# Antibody variants against a ferritin/DPS domain-containing protein

The target is a ferritin/DPS domain-containing protein, possibly represented here by a single domain. The site is a largely helical surface with both polar and hydrophobic side chains.

Target sequence: MLEQKLEEILEWLLILSLATKENHWNLRGKEFFYLHEKLDEFHEDITEYADTVAERARAREMYLAPKVSYEFSGESVSYLQVVSGIKSSLESLTMVLSGAIFNITDDLATQDVLIEIKRGVDKWLWMFTESAR

Starting antibody Fv: VH: QVQLVQSGAEVKKPGASVKVSCKAFGYIFTDYSIHWVRQAPGQGLEWVGWINPFLGRTNYAQKFQGRVTMTRDTSISTAYMELSRLRSDDTAVYYCARLAREEFRLDIWGQGTMVTVSS VL: DIQMTQSPSSVSASVGDRVTIACRASESIGNYLNWYQQRPGKAPQLLIYAASNLASGVPSRFSGSGSGTDFTLTINSLQPEDFATYYCQQSLLSPFTFGGGTKLEIK

Predicted structure:
């Protein structure tokens, strides 16, 4: 139960990090300088969240085995495609985090870790929401 | 016109699989999650799962874990739900629905696809 | 999973009546509750979200209230097109469960 929830979150974070890097590489357009750099900042935070989840699992003597599958498009992307797609992904991820937080009742330390990650995810969701306006 | 158009009715035998399609029109397909909801004849609505079309990630109700697979093809703005090892109690109308961007709400629904499982 | 219980399961009413439908969550869901209307043979349509917000194009005779575990959909001055089945759905966490439905019939 707990192990499966942490695996699910780790999978989301790892796949989102790959999608973010692809967008970072293949972005084109007038907003390139700004968004290209912001995607790296975002990727760094997502990667840190993934590390935090995996290390919390290890502290609980669990070995997570996330199943990561991501198909790279190999195509250029526009500003709107990137910000809108990442916004949609963050909406999904924050719902997954809420579910995990709600269902963890006897491990407050893990719950606290996920709450911290959710605060970070919600902050980025706000940023990408305003960027998609 | 924003809409979701689903594939036609299917009749299947127990043990078979069915794959229902849901094509999006009038909006950017990868911007919105797609939820699947079913309704057996004369019964209420039952949530099956959802897919994030940007990442291809899914979430399924426990009842369907291991039998349902949700996929998408972003080049044709289409989501799919495949249900395997069909049994008679899988007879239902299957709906796809779009999750709105700001508040959780299923704001656009497909017309439904009747799947009948009978011997 | 959060269980959603609707009452009554059916109600008979006349055009012009006021009808109240209840929805109860097995755990507190804040205001994360939606209402859908389903006319016979049709797909569901969003009616109310976040407990009390009317969806676009929904007439003002519909209203929603409640928070936590107890929620109410009210239809003031029923119209012929309001005879349908109504479903609540919790939107807090997966699986996003529906209530059993309330069928509103013409008396």
């Amino acid at each position: 139960m707990l192990e499966q929830k942490l695996e699910e979150i780790l999978e989301w974070l790892l796949i989102l990090s790959l999608a973010t890097k692809e967008n970072h590489w293949n972005l084109r357009g007038k907003e390139f300088f700004y968004l290209h750099e912001k995607l790296d900042e975002f990727h760094e935070d997502i990667t840190e969240y993934a590390d935090t989840v995996a290390e919390r699992a290890r502290a609980r003597e669990m070995y997570l085995a996330p199943k990561v599958s991501y198909e790279f498009s190999g195509e250029s992307v526009s500003y709107l495609q990137v910000v809108s797609g990442i916004k949609s992904s963050l909406e999904s991820l924050t719902m997954v985090l809420s579910g995990a937080i709600f269902n963890i009742t006897d491990d407050l330390a893990t719950q606290d870790v996920l709450i911290e990650i959710k605060r970070g995810v919600d902050k980025w969701l706000w940023m990408f929401t305003e960027s998609a306006r | 016109q924003v809409q979701l158009v689903q594939s036609g009715a299917e009749v299947k035998k127990p043990g078979a699989s069915v794959k229902v399609s849901c094509k999006a029109f009038g909006y950017i397909f990868t911007d919105y999650s797609i939820h699947w909801v079913r309704q057996a004849p004369g019964q209420g609505l039952e949530w099956v799962g959802w897919i994030n079309p940007f990442l291809g990630r899914t979430n399924y109700a426990q009842k369907f874990q291991g039998r349902v697979t949700m996929t998408r093809d972003t080049s044709i703005s289409t989501a799919y739900m495949e249900l395997s090892r069909l049994r008679s109690d899988d007879t239902a109308v299957y709906y796809c629905a779009r999750l709105a961007r700001e508040e959780f709400r299923l704001d656009i629904w497909g017309q439904g696809t009747m799947v009948t499982v009978s011997s | 999973d959060i269980q959603m219980t609707q009452s009554p399961s059916s109600v008979s009413a006349s055009v012009g009546d006021r009808v109240t439908i209840a929805c109860r969550a097995s755990e507190s869901i804040g205001n994360y509750l939606n209402w859908y209307q389903q006319r016979p043979g049709k797909a569901p349509q969003l009616l109310i979200y976040a407990a009390s917000n009317l969806a676009s194009g929904v007439p003002s005779r519909f209203s929603g209230s409640g928070s936590g575990t107890d929620f109410t959909l009210t239809i003031n001055s029923l119209q012929p097109e309001d005879f349908a089945t109504y479903y609540c759905q919790q939107s807090l966490l997966s699986p996003f469960t529906f209530g059993g439905g309330t069928k509103l019939e013409i008396k």

All structures and effects on binding are computed rather than measured. Numbering runs sequentially along each chain shown. Antibody residues are labelled heavy or light, and unlabelled residues belong to the target. Each round is compared with the working design, the best variant so far.

## Round 1: heavy F54L + L55V + E102L

With heavy F54L + L55V + E102L, predicted binding appears diminished. The changes shrink two hydrophobic CDR-H2 side chains and remove a CDR-H3 charge. Neither this variant nor the start is placed reliably on the target, so contacts cannot explain the result. The start remains the working design.

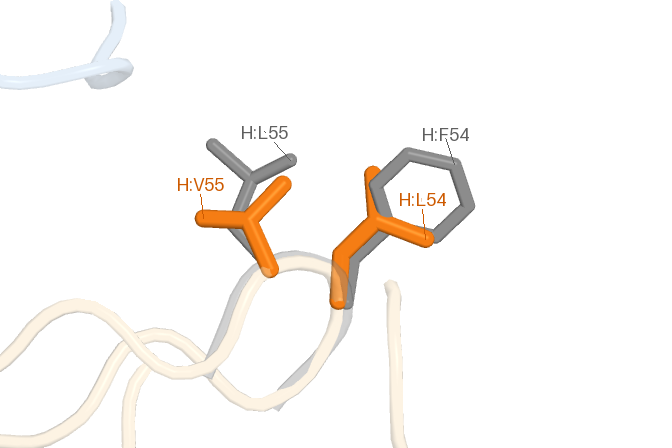
Heavy L55V and F54L, with the old binder overlaid on the new pose, appear in gray (old) and orange (new), with no target residue (blue elsewhere) near enough to draw. In every panel, a dashed line is a polar contact in that particular model; the text follows the consensus of the predictions, so the two can differ.

## Round 2: heavy D31S

The heavy D31S variant is predicted to bind far better and becomes the working design. The antibody now has a defined pose, with heavy Ser31 in CDR-H1 grazing Ser84 and Ser88. Such slight contact suggests that the benefit comes from removing aspartate, whose charge may be costly to hold against this helix.

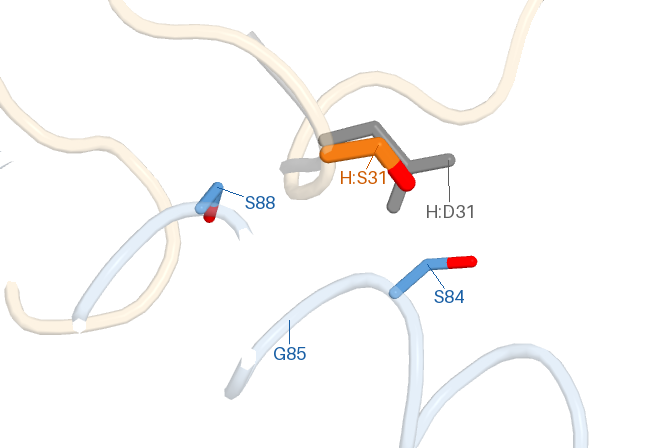
Heavy D31S is shown with Ser84, Gly85 and Ser88.

## Round 3: heavy T30I

Heavy T30I increases predicted affinity and is kept. Isoleucine retains threonine's backbone hydrogen bond to Ser88 and adds packing against Gln81 and Gly85, plausibly covering surface that the glycine leaves open.

Heavy Ser31 gains hydrogen bonds to Lys87, and heavy Asn52 to Ser88. Heavy Phe54 leaves Ile86, while heavy Arg101 no longer sits near the like-charged Lys87. These shifts may also contribute.

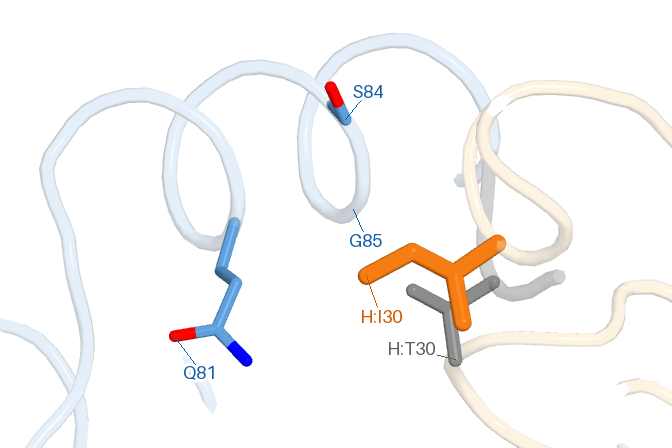
Heavy T30I is shown with Gln81, Ser84 and Gly85.

## Round 4: heavy S31M + R57Y + light L92P

Heavy S31M + R57Y + light L92P greatly weakens modelled binding and is dropped. In the working design, heavy Ser31 rests on Ser84 and hydrogen-bonds to Lys87, while heavy Arg57 in CDR-H2 forms a salt bridge with Glu11 and lies against Trp12 and Ile15. Light Leu92 in CDR-L3 makes no consistent contact. The variant lacks a reliable pose, so crowding by methionine or loop distortion by proline remains conjecture.

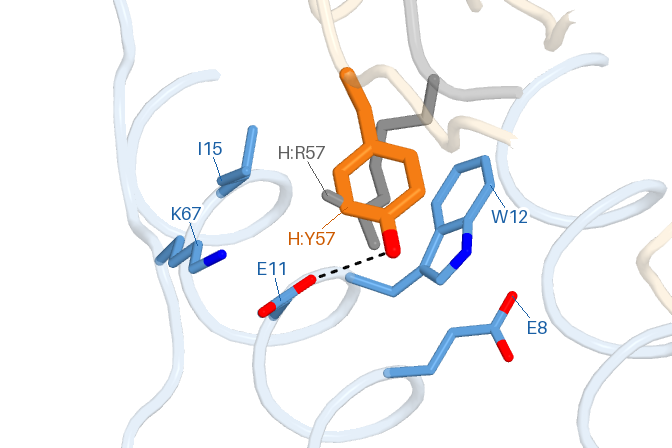
Heavy R57Y is shown with Glu11, Trp12 and Ile15.

## Round 5: heavy N52D + R57G + F104Y

The heavy N52D + R57G + F104Y variant is expected to bind much less strongly and is set aside. Its placement is uncertain. Beforehand, heavy Asn52 in CDR-H2 meets Trp12 and hydrogen-bonds to Ser88 and Ser92, and heavy Phe104 in CDR-H3 rests on Met95. Charging that polar network, deleting the arginine side chain or adding a hydroxyl beside methionine could each hurt.

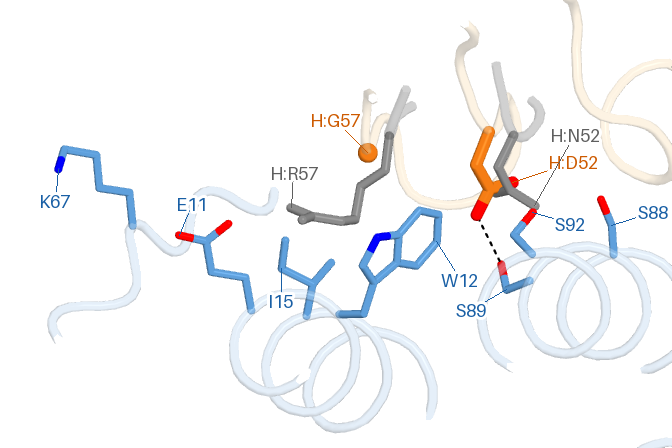
Heavy N52D and R57G are shown with Glu11, Trp12, Ile15, Ser88 and Ser92.

## Round 6: heavy S31Q + Y32Q + R57F

For heavy S31Q + Y32Q + R57F, the model expects binding to fall sharply, and the working design stands. Heavy Gln31 still meets Ser84 but loses the hydrogen bonds to Lys87. Heavy Gln32 brushes only Ser88, where tyrosine also brushes Lys87. Heavy Phe57 lies against Glu11, Trp12 and Ile15 without a salt bridge.

Heavy Ser33 loses its bond to Ser92, heavy Leu99 leaves Met95, and heavy Arg101 nears Lys87 again. The cost may therefore be spread across the heavy loops.

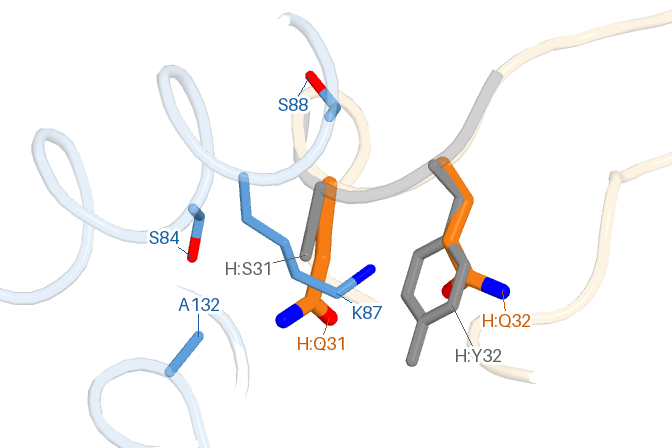
Heavy S31Q and Y32Q are shown with Ser84, Lys87 and Ser88.

## Round 7: heavy I30F + S31T + E102Q

With heavy I30F + S31T + E102Q, computed binding appears greatly diminished, and the changes are dropped. They enlarge the CDR-H1 side chains facing Gln81, Ser84 and Gly85, and remove the charge that pairs heavy Glu102 with Arg133. Crowding or the lost charge could be responsible, but no dependable pose is available to decide.

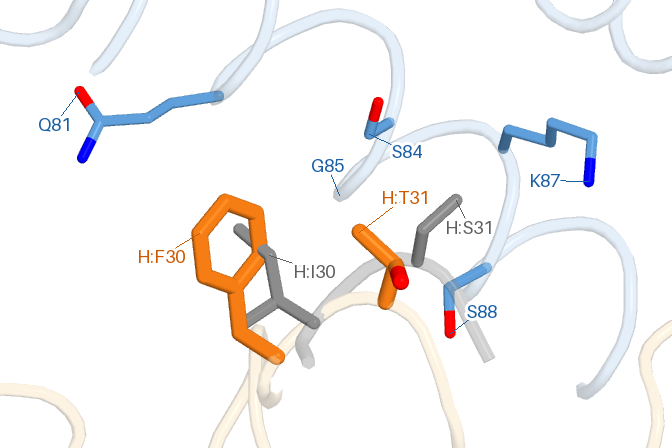
Heavy I30F and S31T are shown with Gln81, Ser84, Gly85 and Lys87.

## Round 8: heavy F54Y

The predicted binding of heavy F54Y is judged about equivalent, so phenylalanine stays. Tyrosine preserves the CDR-H2 packing against Ala19 and Gly85 and adds a hydrogen bond to Asn23. That bond may only repay the cost of taking the hydroxyl out of water.

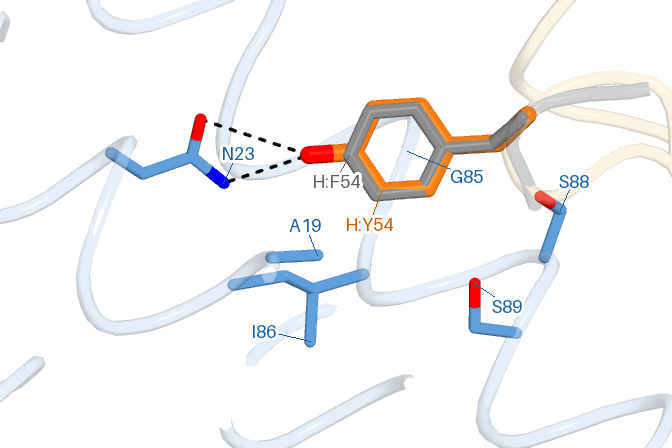
Heavy F54Y is shown with Ala19, Asn23 and Gly85.

## Round 9: heavy F54Q

Heavy F54Q scarcely alters predicted affinity and is not kept. Glutamine retains Gly85, loses Ala19 and hydrogen-bonds to Ser89. Heavy Asn52 also gains a bond to Ser89, while heavy Ile30 leaves Gln81. Polar contacts seem to offset the lost packing.

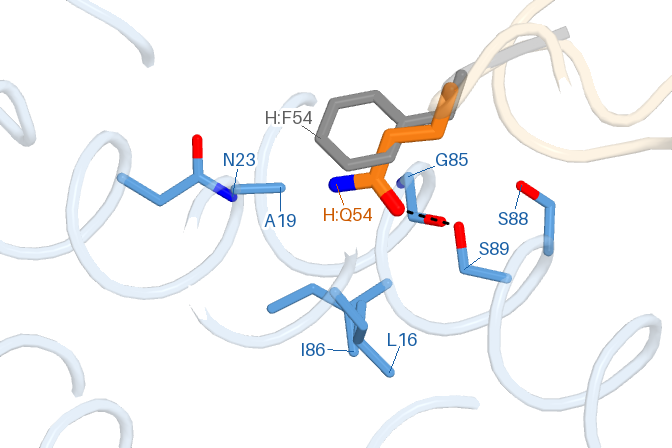
Heavy F54Q is shown with Ala19, Gly85 and Ser89.

## Round 10: heavy I30W + S31T + light E27P

Heavy I30W + S31T + light E27P severely weakens modelled binding and is discarded. Heavy Trp30 still covers Gln81 and Gly85 but lacks the backbone bond to Ser88. Heavy Thr31 keeps Ser84 but loses the bonds to Lys87, which instead bonds to the backbone of heavy Arg101, bringing like charges together. Light Pro27 in CDR-L1 contacts Phe102 as glutamate does, so added bulk in CDR-H1 seems the likelier cause.

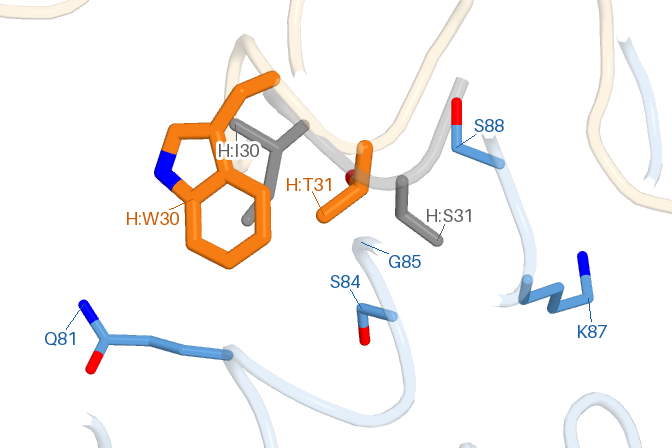
Heavy I30W and S31T are shown with Gln81, Gly85, Lys87 and Ser88.

## Round 11: heavy Y32E + R101Y + light L93D

The heavy Y32E + R101Y + light L93D variant is predicted to bind more strongly and becomes the working design. Heavy Glu32 turns a glancing contact into a salt bridge with Lys87, although it lies near the like-charged Glu91. In CDR-H3, heavy Tyr101 extends arginine's packing from Glu91 alone to Thr94, Met95 and Leu125. In CDR-L3, light Asp93 keeps Gly99 and trades Phe102 for a salt bridge with Lys5 and a hydrogen bond to Asn103.

Heavy Ser31 loses its side-chain bond to Lys87, heavy Trp50 leaves Met95, and light Glu27 leaves Phe102. Better charge matching and broader packing plausibly outweigh these losses, though no single change can be credited.

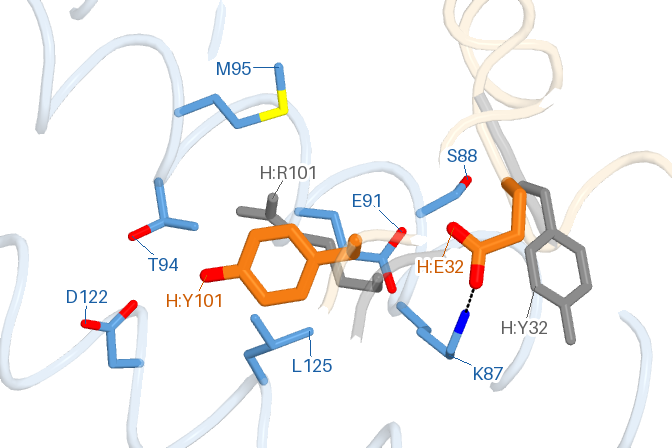
Heavy R101Y and Y32E are shown with Lys87, Glu91, Thr94, Met95 and Leu125.

## Round 12: heavy R57I

For heavy R57I, the model expects binding to hold, and arginine stays. Isoleucine keeps Trp12 and Ile15 but gives up Glu11, and heavy Phe54 leaves Ala19. The salt bridge thus seems dispensable when the hydrophobic packing survives.

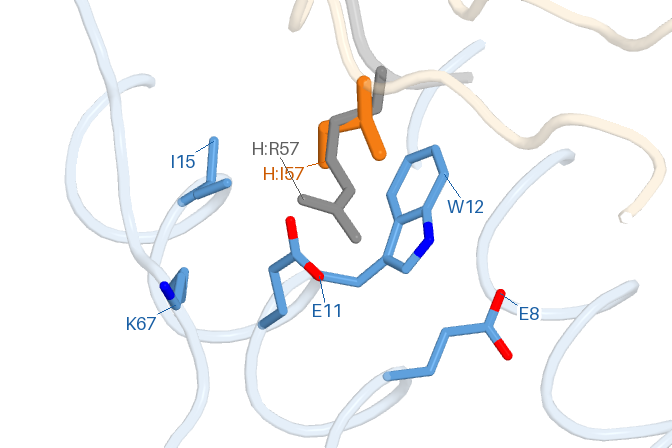
Heavy R57I is shown with Glu11, Trp12 and Ile15.

## Round 13: heavy I30L

With heavy I30L, predicted binding appears essentially unaffected, and isoleucine is retained. Leucine loses Gly85 but keeps Gln81, Ser84 and the backbone bond to Ser88, while heavy Asn52 gains a bond to Ser89. Either aliphatic shape apparently fits.

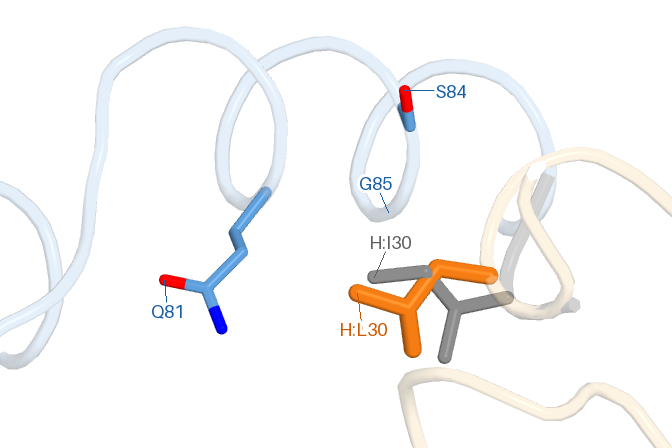
Heavy I30L is shown with Gln81, Ser84 and Gly85.

## Round 14: heavy I28L + N52L + L55G

The computed binding of heavy I28L + N52L + L55G is judged worse, and the variant is dropped. Heavy Leu28 in CDR-H1 preserves contact with Leu80. Heavy Leu52 lies against Trp12, Ser88 and Ser89 but cannot make asparagine's hydrogen bonds, and heavy Gly55 gives up leucine's packing with Trp12, Ile15 and Ser89.

Heavy Ser33 and heavy Trp50 both lose Ser92, and heavy Ile30 loses Ser84, although heavy Phe54 gains Ile86. The CDR-H2 changes are the likelier causes, but their effects cannot be separated.

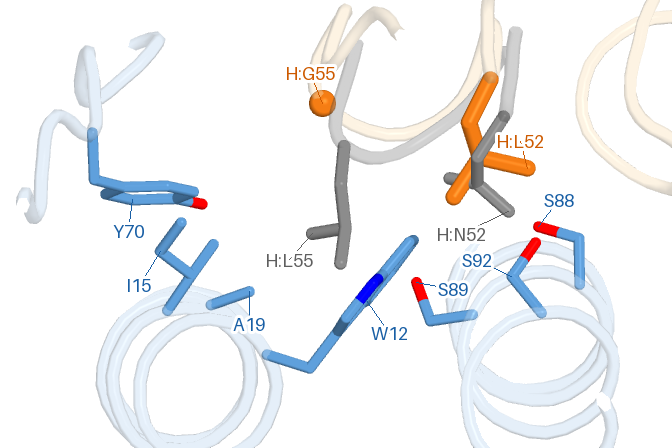
Heavy N52L and L55G are shown with Trp12, Ile15, Ser88, Ser89 and Ser92.

## Round 15: heavy F54Y

In the current working design, heavy F54Y again leaves predicted affinity about the same and is not kept. Tyrosine retains Gly85 and exchanges Ala19 packing for a hydrogen bond to Asn23. Light Glu27 regains Phe102 while light Phe96 leaves Met95, and the trades appear to balance.

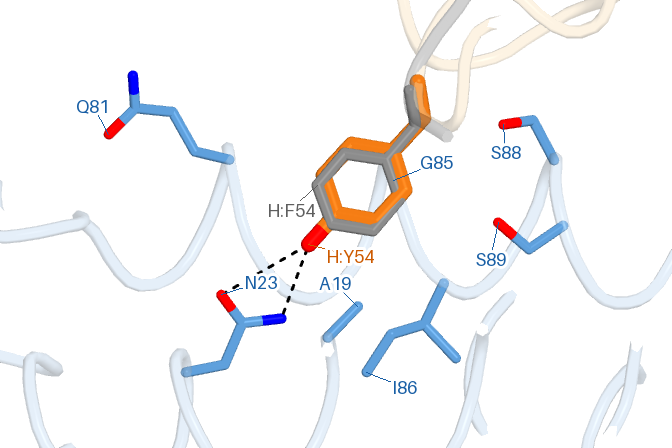
Heavy F54Y is shown with Ala19, Asn23, Gln81 and Gly85.

## Final design: heavy T30I + D31S + Y32E + R101Y + light L93D

The round 11 variant is the best overall, with a confidently modelled interface and far better predicted binding than the start.

Final sequence: VH: QVQLVQSGAEVKKPGASVKVSCKAFGYIFISESIHWVRQAPGQGLEWVGWINPFLGRTNYAQKFQGRVTMTRDTSISTAYMELSRLRSDDTAVYYCARLAYEEFRLDIWGQGTMVTVSS VL: DIQMTQSPSSVSASVGDRVTIACRASESIGNYLNWYQQRPGKAPQLLIYAASNLASGVPSRFSGSGSGTDFTLTINSLQPEDFATYYCQQSLDSPFTFGGGTKLEIK

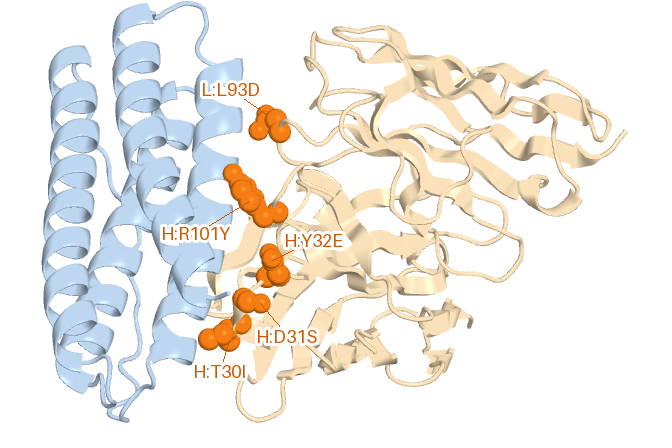
The final complex shows the target in pale blue and the binder in pale orange, with side chains that differ from the start as orange spheres.

## What the target wants from a binder

In CDR-H1, the predictions favor a medium aliphatic side chain at heavy 30 and a small, neutral serine at heavy 31, with backbone bonds to Ser88 and Lys87. As a group, they also favor acids at heavy 32 and light 93, facing Lys87 and Lys5, and tyrosine at heavy 101, joining heavy Leu99, heavy Phe104 and light Phe96 around Met95.

The favored interface keeps heavy Ser33 and heavy Asn52 hydrogen-bonded to the target's serines, and hydrophobic heavy Trp50 and heavy Leu55 against Trp12. Heavy 54 accepts phenylalanine, tyrosine or glutamine, and heavy 57 arginine or isoleucine.

The predictions argue most directly against aspartate at heavy 31. Aromatics at heavy 30, larger residues at heavy 31, replacing heavy Asn52 and shrinking heavy Leu55 also look unfavorable, although that evidence comes only from combined changes.